# Designing a minibinder against a Bacillaceae CC/Se motif protein

The target was a CC/Se motif family (seleno)protein from Bacillaceae, possibly a single domain of it.

Target sequence: MKVKLDDASRLWIAGKGNELTVKTVDVNVCCAPNVHDLVAVPGKPKNTDFFHKISVKSINIYIQKGINPKKTLMLSLSGISLFKSISARLL

Starting binder: NSEEDREFYLDYLLNSFLEIFEKLLEMLEKSKNKKLKKILKEFKKKRKEYRKFVKKAKKKGYDFDEDELEEFYDYLMEVVEEVENN

Co-folded model of the target and the binder:
């Protein structure tokens, strides 16, 4: 799987421990969008057996098995001020 | 499974607000701005209330009042604006 990670995202993730977990979720809660797509959160998953590990620019990225490997995973930093997060999209 | 995916995201979301509370506390405590110093006492009370809210939510399997979470979010946004404007 091809992963695109810009410098802003890399630096932000590095400040969080150099690990990122990318997975699908379906969550409907306030203060978050209705999520039927990918989320990318700092940290290592509890069970790595369900993830492919990819190292990109010294960041360990755990990508959930079952995400289409033929697409490009685009990771970018989004949000404002202290409410920043990583946006994950398949292209 | 969908319950593990739900708890994974909600744990991240709730903890992300905890991080914002801690960063704002540091900024408010270091500030010499009188307007920001006036906020500090109420902010510490809200931070304590939020920590209790998170503990309660985790004990109940992330079954919490979404309106209460929105109120904490709105409060944090107000404080962020005050810090950025001063």
């Amino acid at each position: 799987m091809k992963v695109k990670l810009d410098d802003a995202s890399r630096l932000w993730i590095a400040g969080k421990g150099n690990e990122l977990t990318v997975k699908t979720v379906d969550v409907n809660v306030c203060c978050a969008p209705n999520v039927h797509d990918l989320v990318a959160v700092p940290g290592k998953p509890k069970n790595t057996d369900f993830f492919h590990k990819i190292s990109v620019k010294s960041i360990n990225i755990y990508i959930q098995k079952g995400i289409n490997p033929k697409k490009t995973l685009m990771l970018s930093l989004s949000g404002i001020s202290l409410f920043k997060s990583i946006s994950a999209r398949l292209l | 499974n969908s319950e593990e995916d739900r708890e994974f995201y909600l744990d991240y979301l709730l903890n992300s607000f905890l991080e914002i509370f801690e960063k704002l506390l540091e900024m408010l405590e270091k500030s010499k701005n009188k307007k920001l110093k006036k906020i500090l006492k109420e902010f510490k009370k809200k931070r304590k209330e939020y920590r209790k809210f998170v503990k309660k939510a985790k004990k109940k399997g992330y079954d919490f009042d979404e309106d209460e979470l929105e109120e904490f979010y709105d409060y944090l946004m107000e404080v962020v604006e005050e810090v950025e404007n001063n």

All structures and effects described here came from computational models, and none was checked by experiment.

1. The first step paired Glu19Lys in the binder's helix 1 with Glu70Gln in helix 3, and predicted affinity decreased. Glu19 had formed a salt bridge with target Lys16, and Glu70 had rested against target Cys30. The variant could not be placed reliably. Facing one lysine with another may have turned attraction into repulsion, though the edits were not separated. The starting design remained the parent.

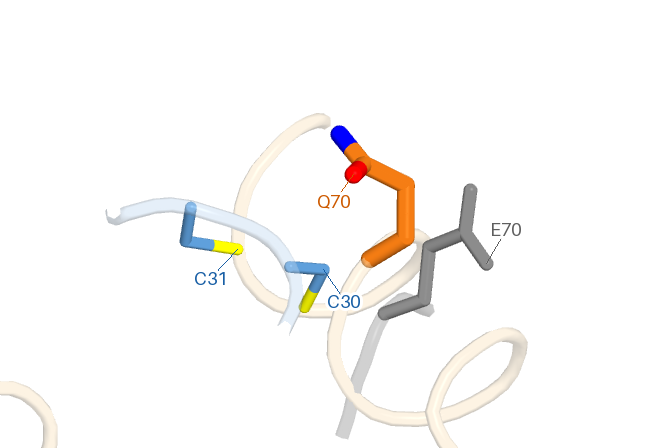
Glu70Gln near target Cys30 and Cys31, with the old side chain gray, the new one orange and target residues blue. Here and below, any dashes link polar atoms that lie close in one sampled model; the text goes by what most predictions agree on, which may be fewer bonds.

2. Glu7Ala in helix 1 and Tyr73Arg in helix 3 were together predicted to boost binding. Neither residue at position 7 held a steady contact. Tyr73 had touched target Cys31 and Phe83, while arginine kept only Cys31. Binder Glu66 and Leu69 gained contacts with target Cys30 and Cys31 respectively, although binder Asp5 stopped packing against target Lys23. A closer fit around the cysteine loop may explain the gain. Both edits were carried forward.

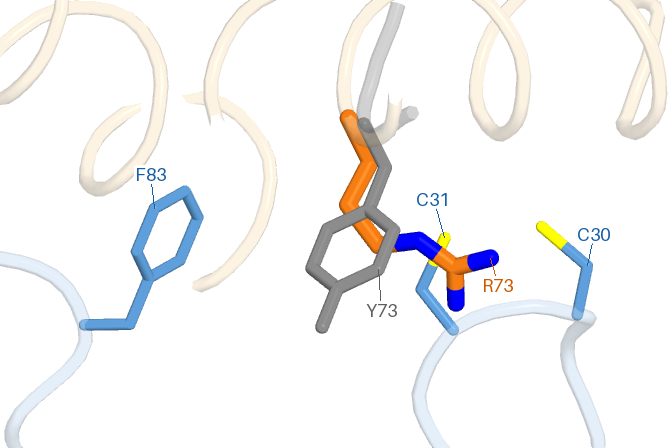
Tyr73Arg beside target Cys30, Cys31 and Phe83.

3. With Phe17Leu in helix 1 and Leu76Arg in helix 3, predicted affinity was much lower. Phe17 had lain against target Cys31 and Phe83, and Leu76 had grazed Phe83. No dependable binding arrangement emerged. Removing a ring and adding a charge could each have disturbed this nonpolar patch, and both edits were dropped.

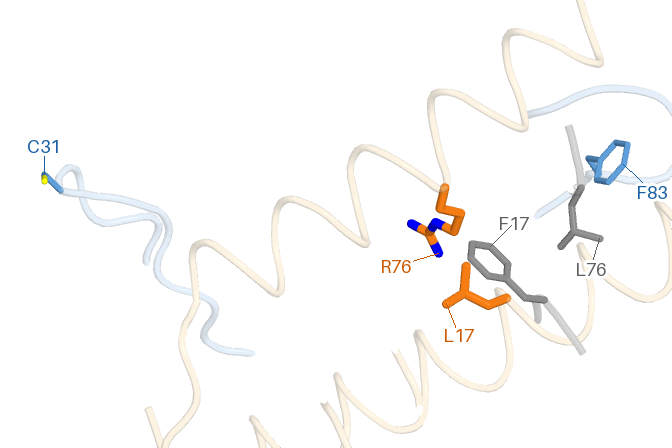
Phe17Leu and Leu76Arg with target Cys31 and Phe83.

4. Val80Ala, alone in helix 3, was predicted to diminish binding. Valine had brushed target Ser81, Leu82 and Phe83, whereas alanine reached only Ser81. Binder Leu69 also lost its contact with target Cys31. Even light contacts seemed to matter here, and a lone methyl group was probably too small to supply them. The parent kept valine.

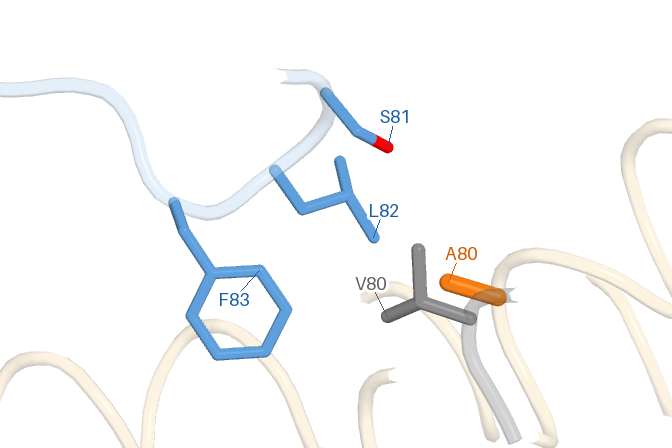
Val80Ala next to target Ser81, Leu82 and Phe83.

5. The variant carrying Phe8Val and Tyr9Leu, both in helix 1, was predicted to bind far more weakly. Phe8 had covered Thr21, Lys23 and Val41 on the target's strands, but valine only skimmed the last two. Leucine at position 9 kept target Val39 and traded Val27 and Ala32 for Val29. Binder Leu13 gained a contact with target Cys31, which apparently could not make up for the lost aromatic surface. Neither edit was kept.

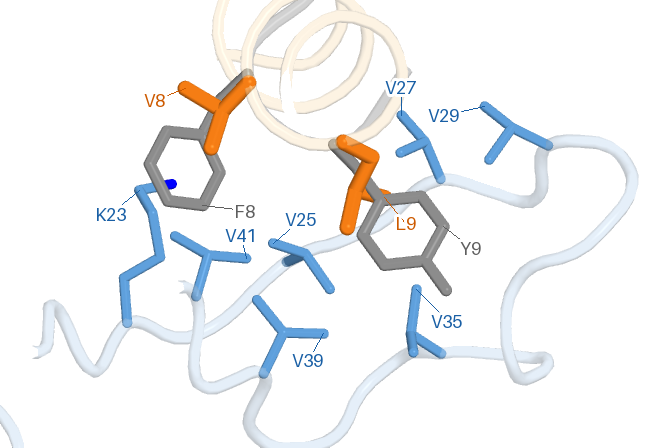
Phe8Val and Tyr9Leu among target Lys23, Val27, Val29, Val39 and Val41.

6. Next came Phe17Gln in helix 1 with Leu76Val and Glu84Ser in helix 3, and predicted affinity fell sharply. In the parent, Phe17 and Leu76 both bordered target Phe83, and Glu84 hydrogen-bonded to target Ser81. The variant's position was uncertain. A polar amide and shorter side chains may have left this region poorly covered, but no single edit could be blamed. The parent stood.

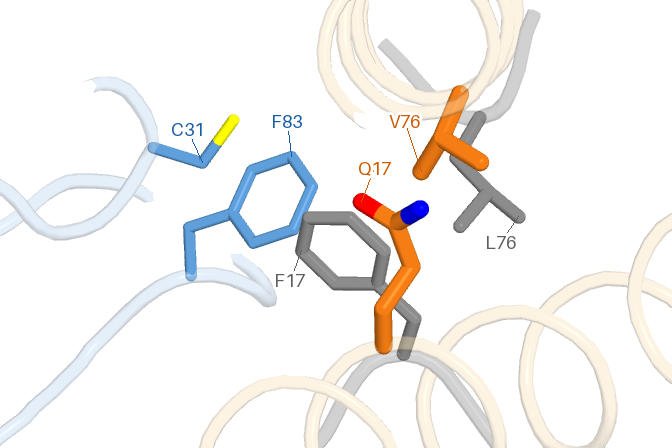
Phe17Gln and Leu76Val near target Cys31 and Phe83.

7. Val80Thr in helix 3 increased predicted affinity. Where valine had only grazed target residues 81 to 83, threonine settled against Leu82. It has valine's branched shape, with a hydroxyl replacing one methyl. No new hydrogen bond appeared, so better seating was the likelier explanation, consistent with the loss on shrinking to alanine. This variant became the parent.

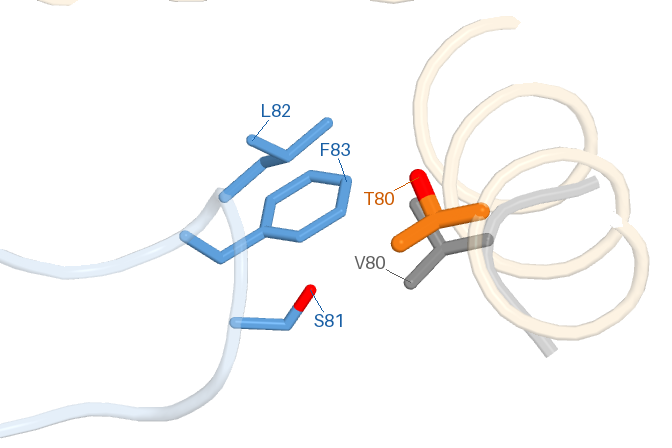
Val80Thr alongside target Ser81, Leu82 and Phe83.

8. Arg6Gln, Tyr9Trp and Phe17Trp, all in helix 1, were predicted to diminish binding greatly. Gln6 met target Val27 more firmly than arginine had, but no longer brushed Val29. Trp9 likewise gave up target Val29, while reaching Val41. Trp17 leaned on target Cys31, whereas phenylalanine had lightly touched Phe83. The contacts did not clearly explain so large a loss, although the bulky indole rings may have fitted poorly. All three edits were discarded.

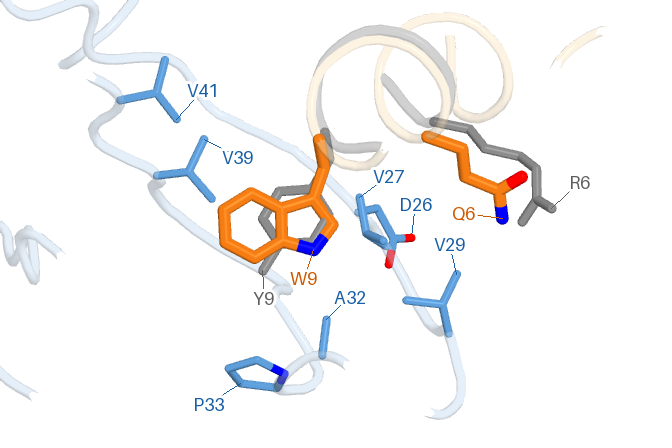
Arg6Gln and Tyr9Trp with target Val27, Val29, Ala32, Val39 and Val41.

9. Predicted affinity was higher when Phe17Tyr in helix 1 joined Glu70Arg and Phe72Tyr in helix 3. Tyr17 kept a light touch on target Phe83 and added one on Cys31. Arg70 lay against target Cys30 and Cys31, which glutamate had scarcely reached, and binder Arg6 now pressed on target Val29. Position 72 had no stable contact either way. Arginine's long chain may have covered the cysteines better, but the gain belonged to the set, which was carried forward.

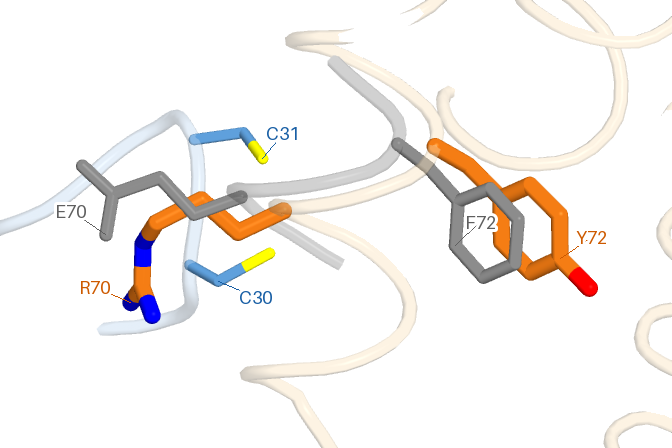
Glu70Arg and Phe72Tyr, shown with target Cys30 and Cys31.

10. With Tyr9Met and Ser16Thr in helix 1 and Gly61Asn in a loop, the binder was predicted to bind more tightly. Methionine retained target Val29 and Val39, released Val27 and Ala32, and picked up Val25. Its flexible, nonpolar chain plausibly suited this cluster of valines. Binder positions 16 and 61 had no steady contacts before or after, though indirect contributions remained possible. All three edits entered the parent.

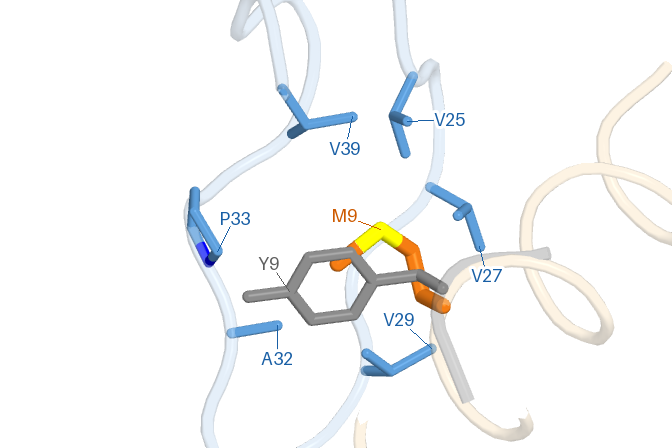
Tyr9Met among target Val25, Val27, Val29, Ala32 and Val39.

11. On its own, Ile20Trp in helix 1 caused a large decrease in predicted affinity. Isoleucine had engaged both Leu82 and Phe83 of the target, but tryptophan held only Phe83. Binder Thr80 lost Leu82 as well. The larger ring probably disrupted the fit of this target loop against the two helices, so isoleucine stayed.

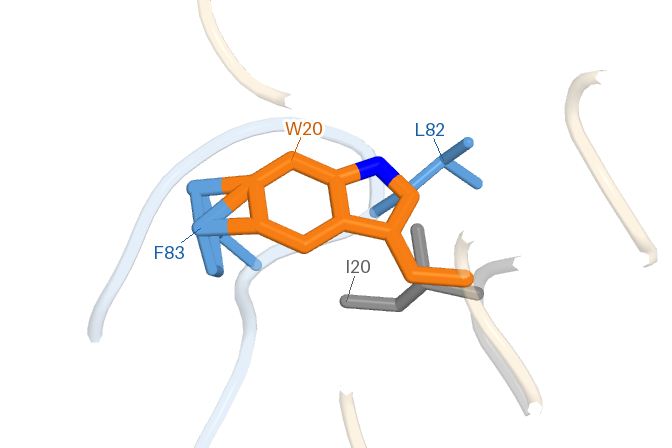
Ile20Trp against target Leu82 and Phe83.

12. Phe8Gln and Lys23Arg, both in the binder's helix 1, left predicted affinity far lower. Gln8 hydrogen-bonded to target Lys23 but gave up the ring's packing against Thr21, Lys23 and Val41. Binder Lys23 had sat near the similarly charged target Lys16, while arginine made no lasting contact. As in step 5, losing Phe8 was the likely cost, although neither step isolated it. The parent was retained.

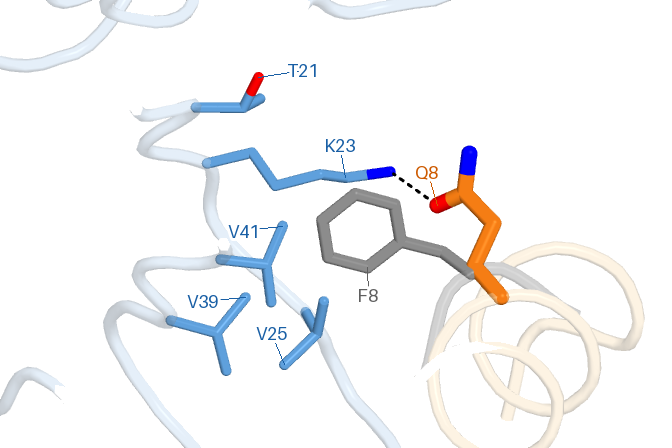
Phe8Gln facing target Thr21, Lys23 and Val41.

13. The combination of Arg6Ser in helix 1 with Glu66Arg and Leu76Arg in helix 3 was predicted to bind much more weakly. Arg6 and Glu66 had both touched target Val29, and Glu66 had also lain against Cys30 and hydrogen-bonded to its backbone. Arginine could not accept such a bond. Leu76 had rested on target Phe83. With no trustworthy arrangement for the variant, the cause stayed unclear, and the edits were set aside.

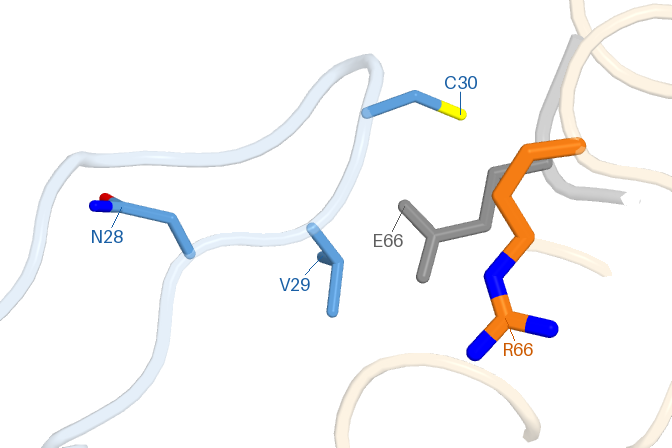
Glu66Arg, laid onto the parent's pose, near target Asn28, Val29 and Cys30.

14. Leu76Arg was then made alone in helix 3, and predicted affinity dropped steeply. Leucine had provided a nonpolar partner for target Phe83, and with arginine the binder again could not be positioned reliably. A long, charged side chain was probably unsuited to this spot. This edit could have accounted for the losses in steps 3 and 13, leaving its companions there unjudged. Leucine stayed.

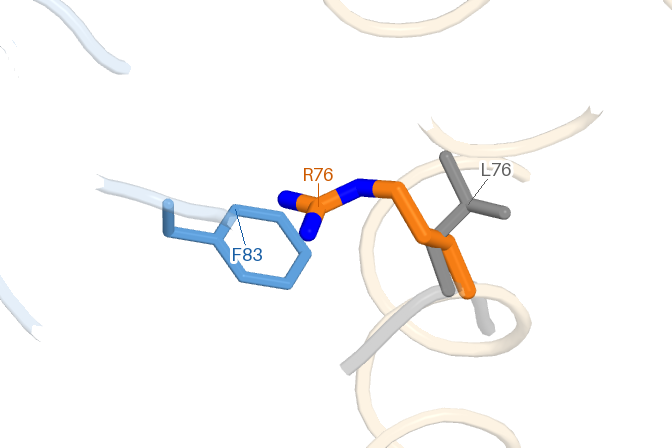
Leu76Arg, laid onto the parent's pose, beside target Phe83.

15. Asp5Asn, Met9Ile and Leu13Ala in helix 1 together lowered predicted affinity. Asn5 hydrogen-bonded to target Lys23 and Asp26, but lacked aspartate's salt bridge to Lys23 and its contact with Val27. Ile9 exchanged target Val39 for Ala32, while Ala13 still touched target Cys31. Elsewhere, binder Ser2 and Tyr17 gained hydrogen bonds, Phe8 traded target Thr21 for Val39, and Glu66 lost target Val29. The new bonds apparently did not repay the lost charge pair and altered packing, and the parent was kept.

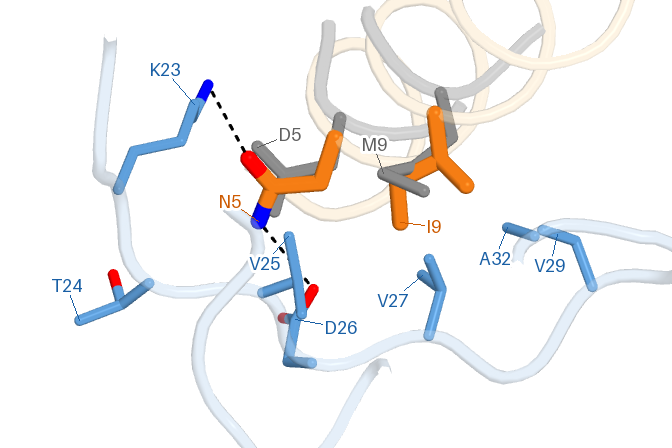
Asp5Asn and Met9Ile near target Lys23, Val25, Asp26, Val29 and Ala32.

16. Ile20Tyr in helix 1 and Arg73Glu in helix 3 were predicted to diminish binding substantially. Tyr20 kept target Leu82 and Phe83 and added a hydrogen bond to the Leu82 backbone. Glu73, like arginine, touched target Cys31. These contacts did not explain the loss. Either the bulkier ring or the reversed charge may have been responsible, and neither edit was adopted.

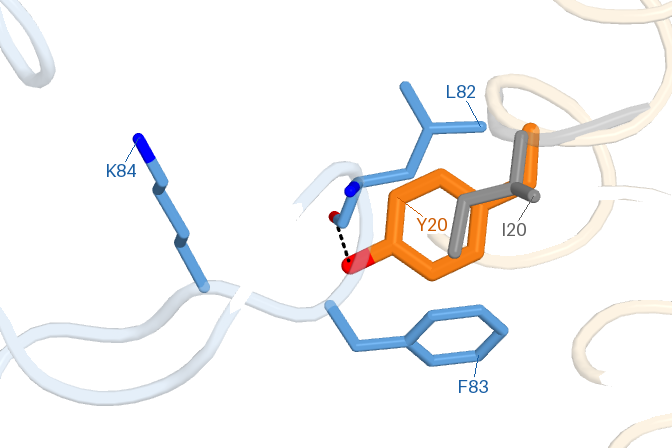
Ile20Tyr with target Leu82, Phe83 and Lys84.

The best design came from step 10, and its predicted affinity was much higher than that of the starting binder. It carried Glu7Ala, Tyr9Met, Ser16Thr, Phe17Tyr, Gly61Asn, Glu70Arg, Phe72Tyr, Tyr73Arg and Val80Thr, and its interface was modelled with confidence.

Final binder: NSEEDRAFMLDYLLNTYLEIFEKLLEMLEKSKNKKLKKILKEFKKKRKEYRKFVKKAKKKNYDFDEDELREYRDYLMEVTEEVENN

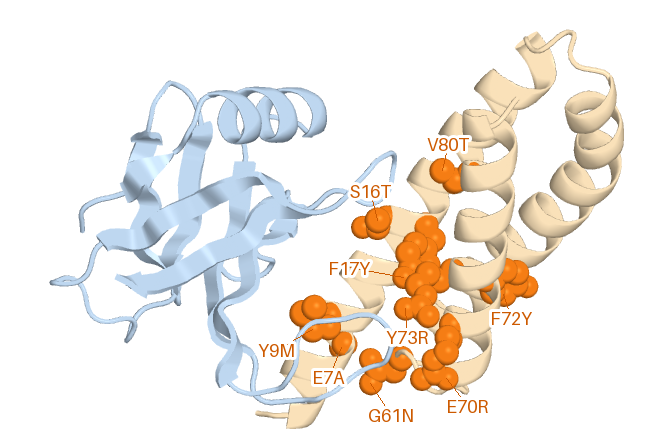
The final complex, with the target pale blue, the binder pale orange and side chains that differ from the start as orange spheres.

Overall, the predictions favored a close, largely nonpolar fit across three target regions. On the strands and neighboring valines, they favored aromatic Phe8 and flexible Met9 from the binder, with Tyr12 against target Val41 and Pro42. Around target Cys30 and Cys31, the preferred binder offered Leu13, Leu69, the long chains of Arg70 and Arg73, and a backbone hydrogen bond from Glu66. At target Leu82 and Phe83, it supplied branched Ile20 and Thr80 and nonpolar Leu76, supported by Leu24 and Met77. Its acidic Asp5, Glu19 and Glu84 paired with target Lys23, Lys16 and Ser81, respectively.

The clearest things to avoid in the binder, each predicted from a single edit, were tryptophan at position 20, arginine at 76 and alanine at 80. Grouped edits also argued, less firmly, against removing the ring at 8 or 17, using tryptophan at 9 or 17, and giving up the salt bridges at 5 and 19. Extra hydrogen bonds did not by themselves ensure higher predicted affinity.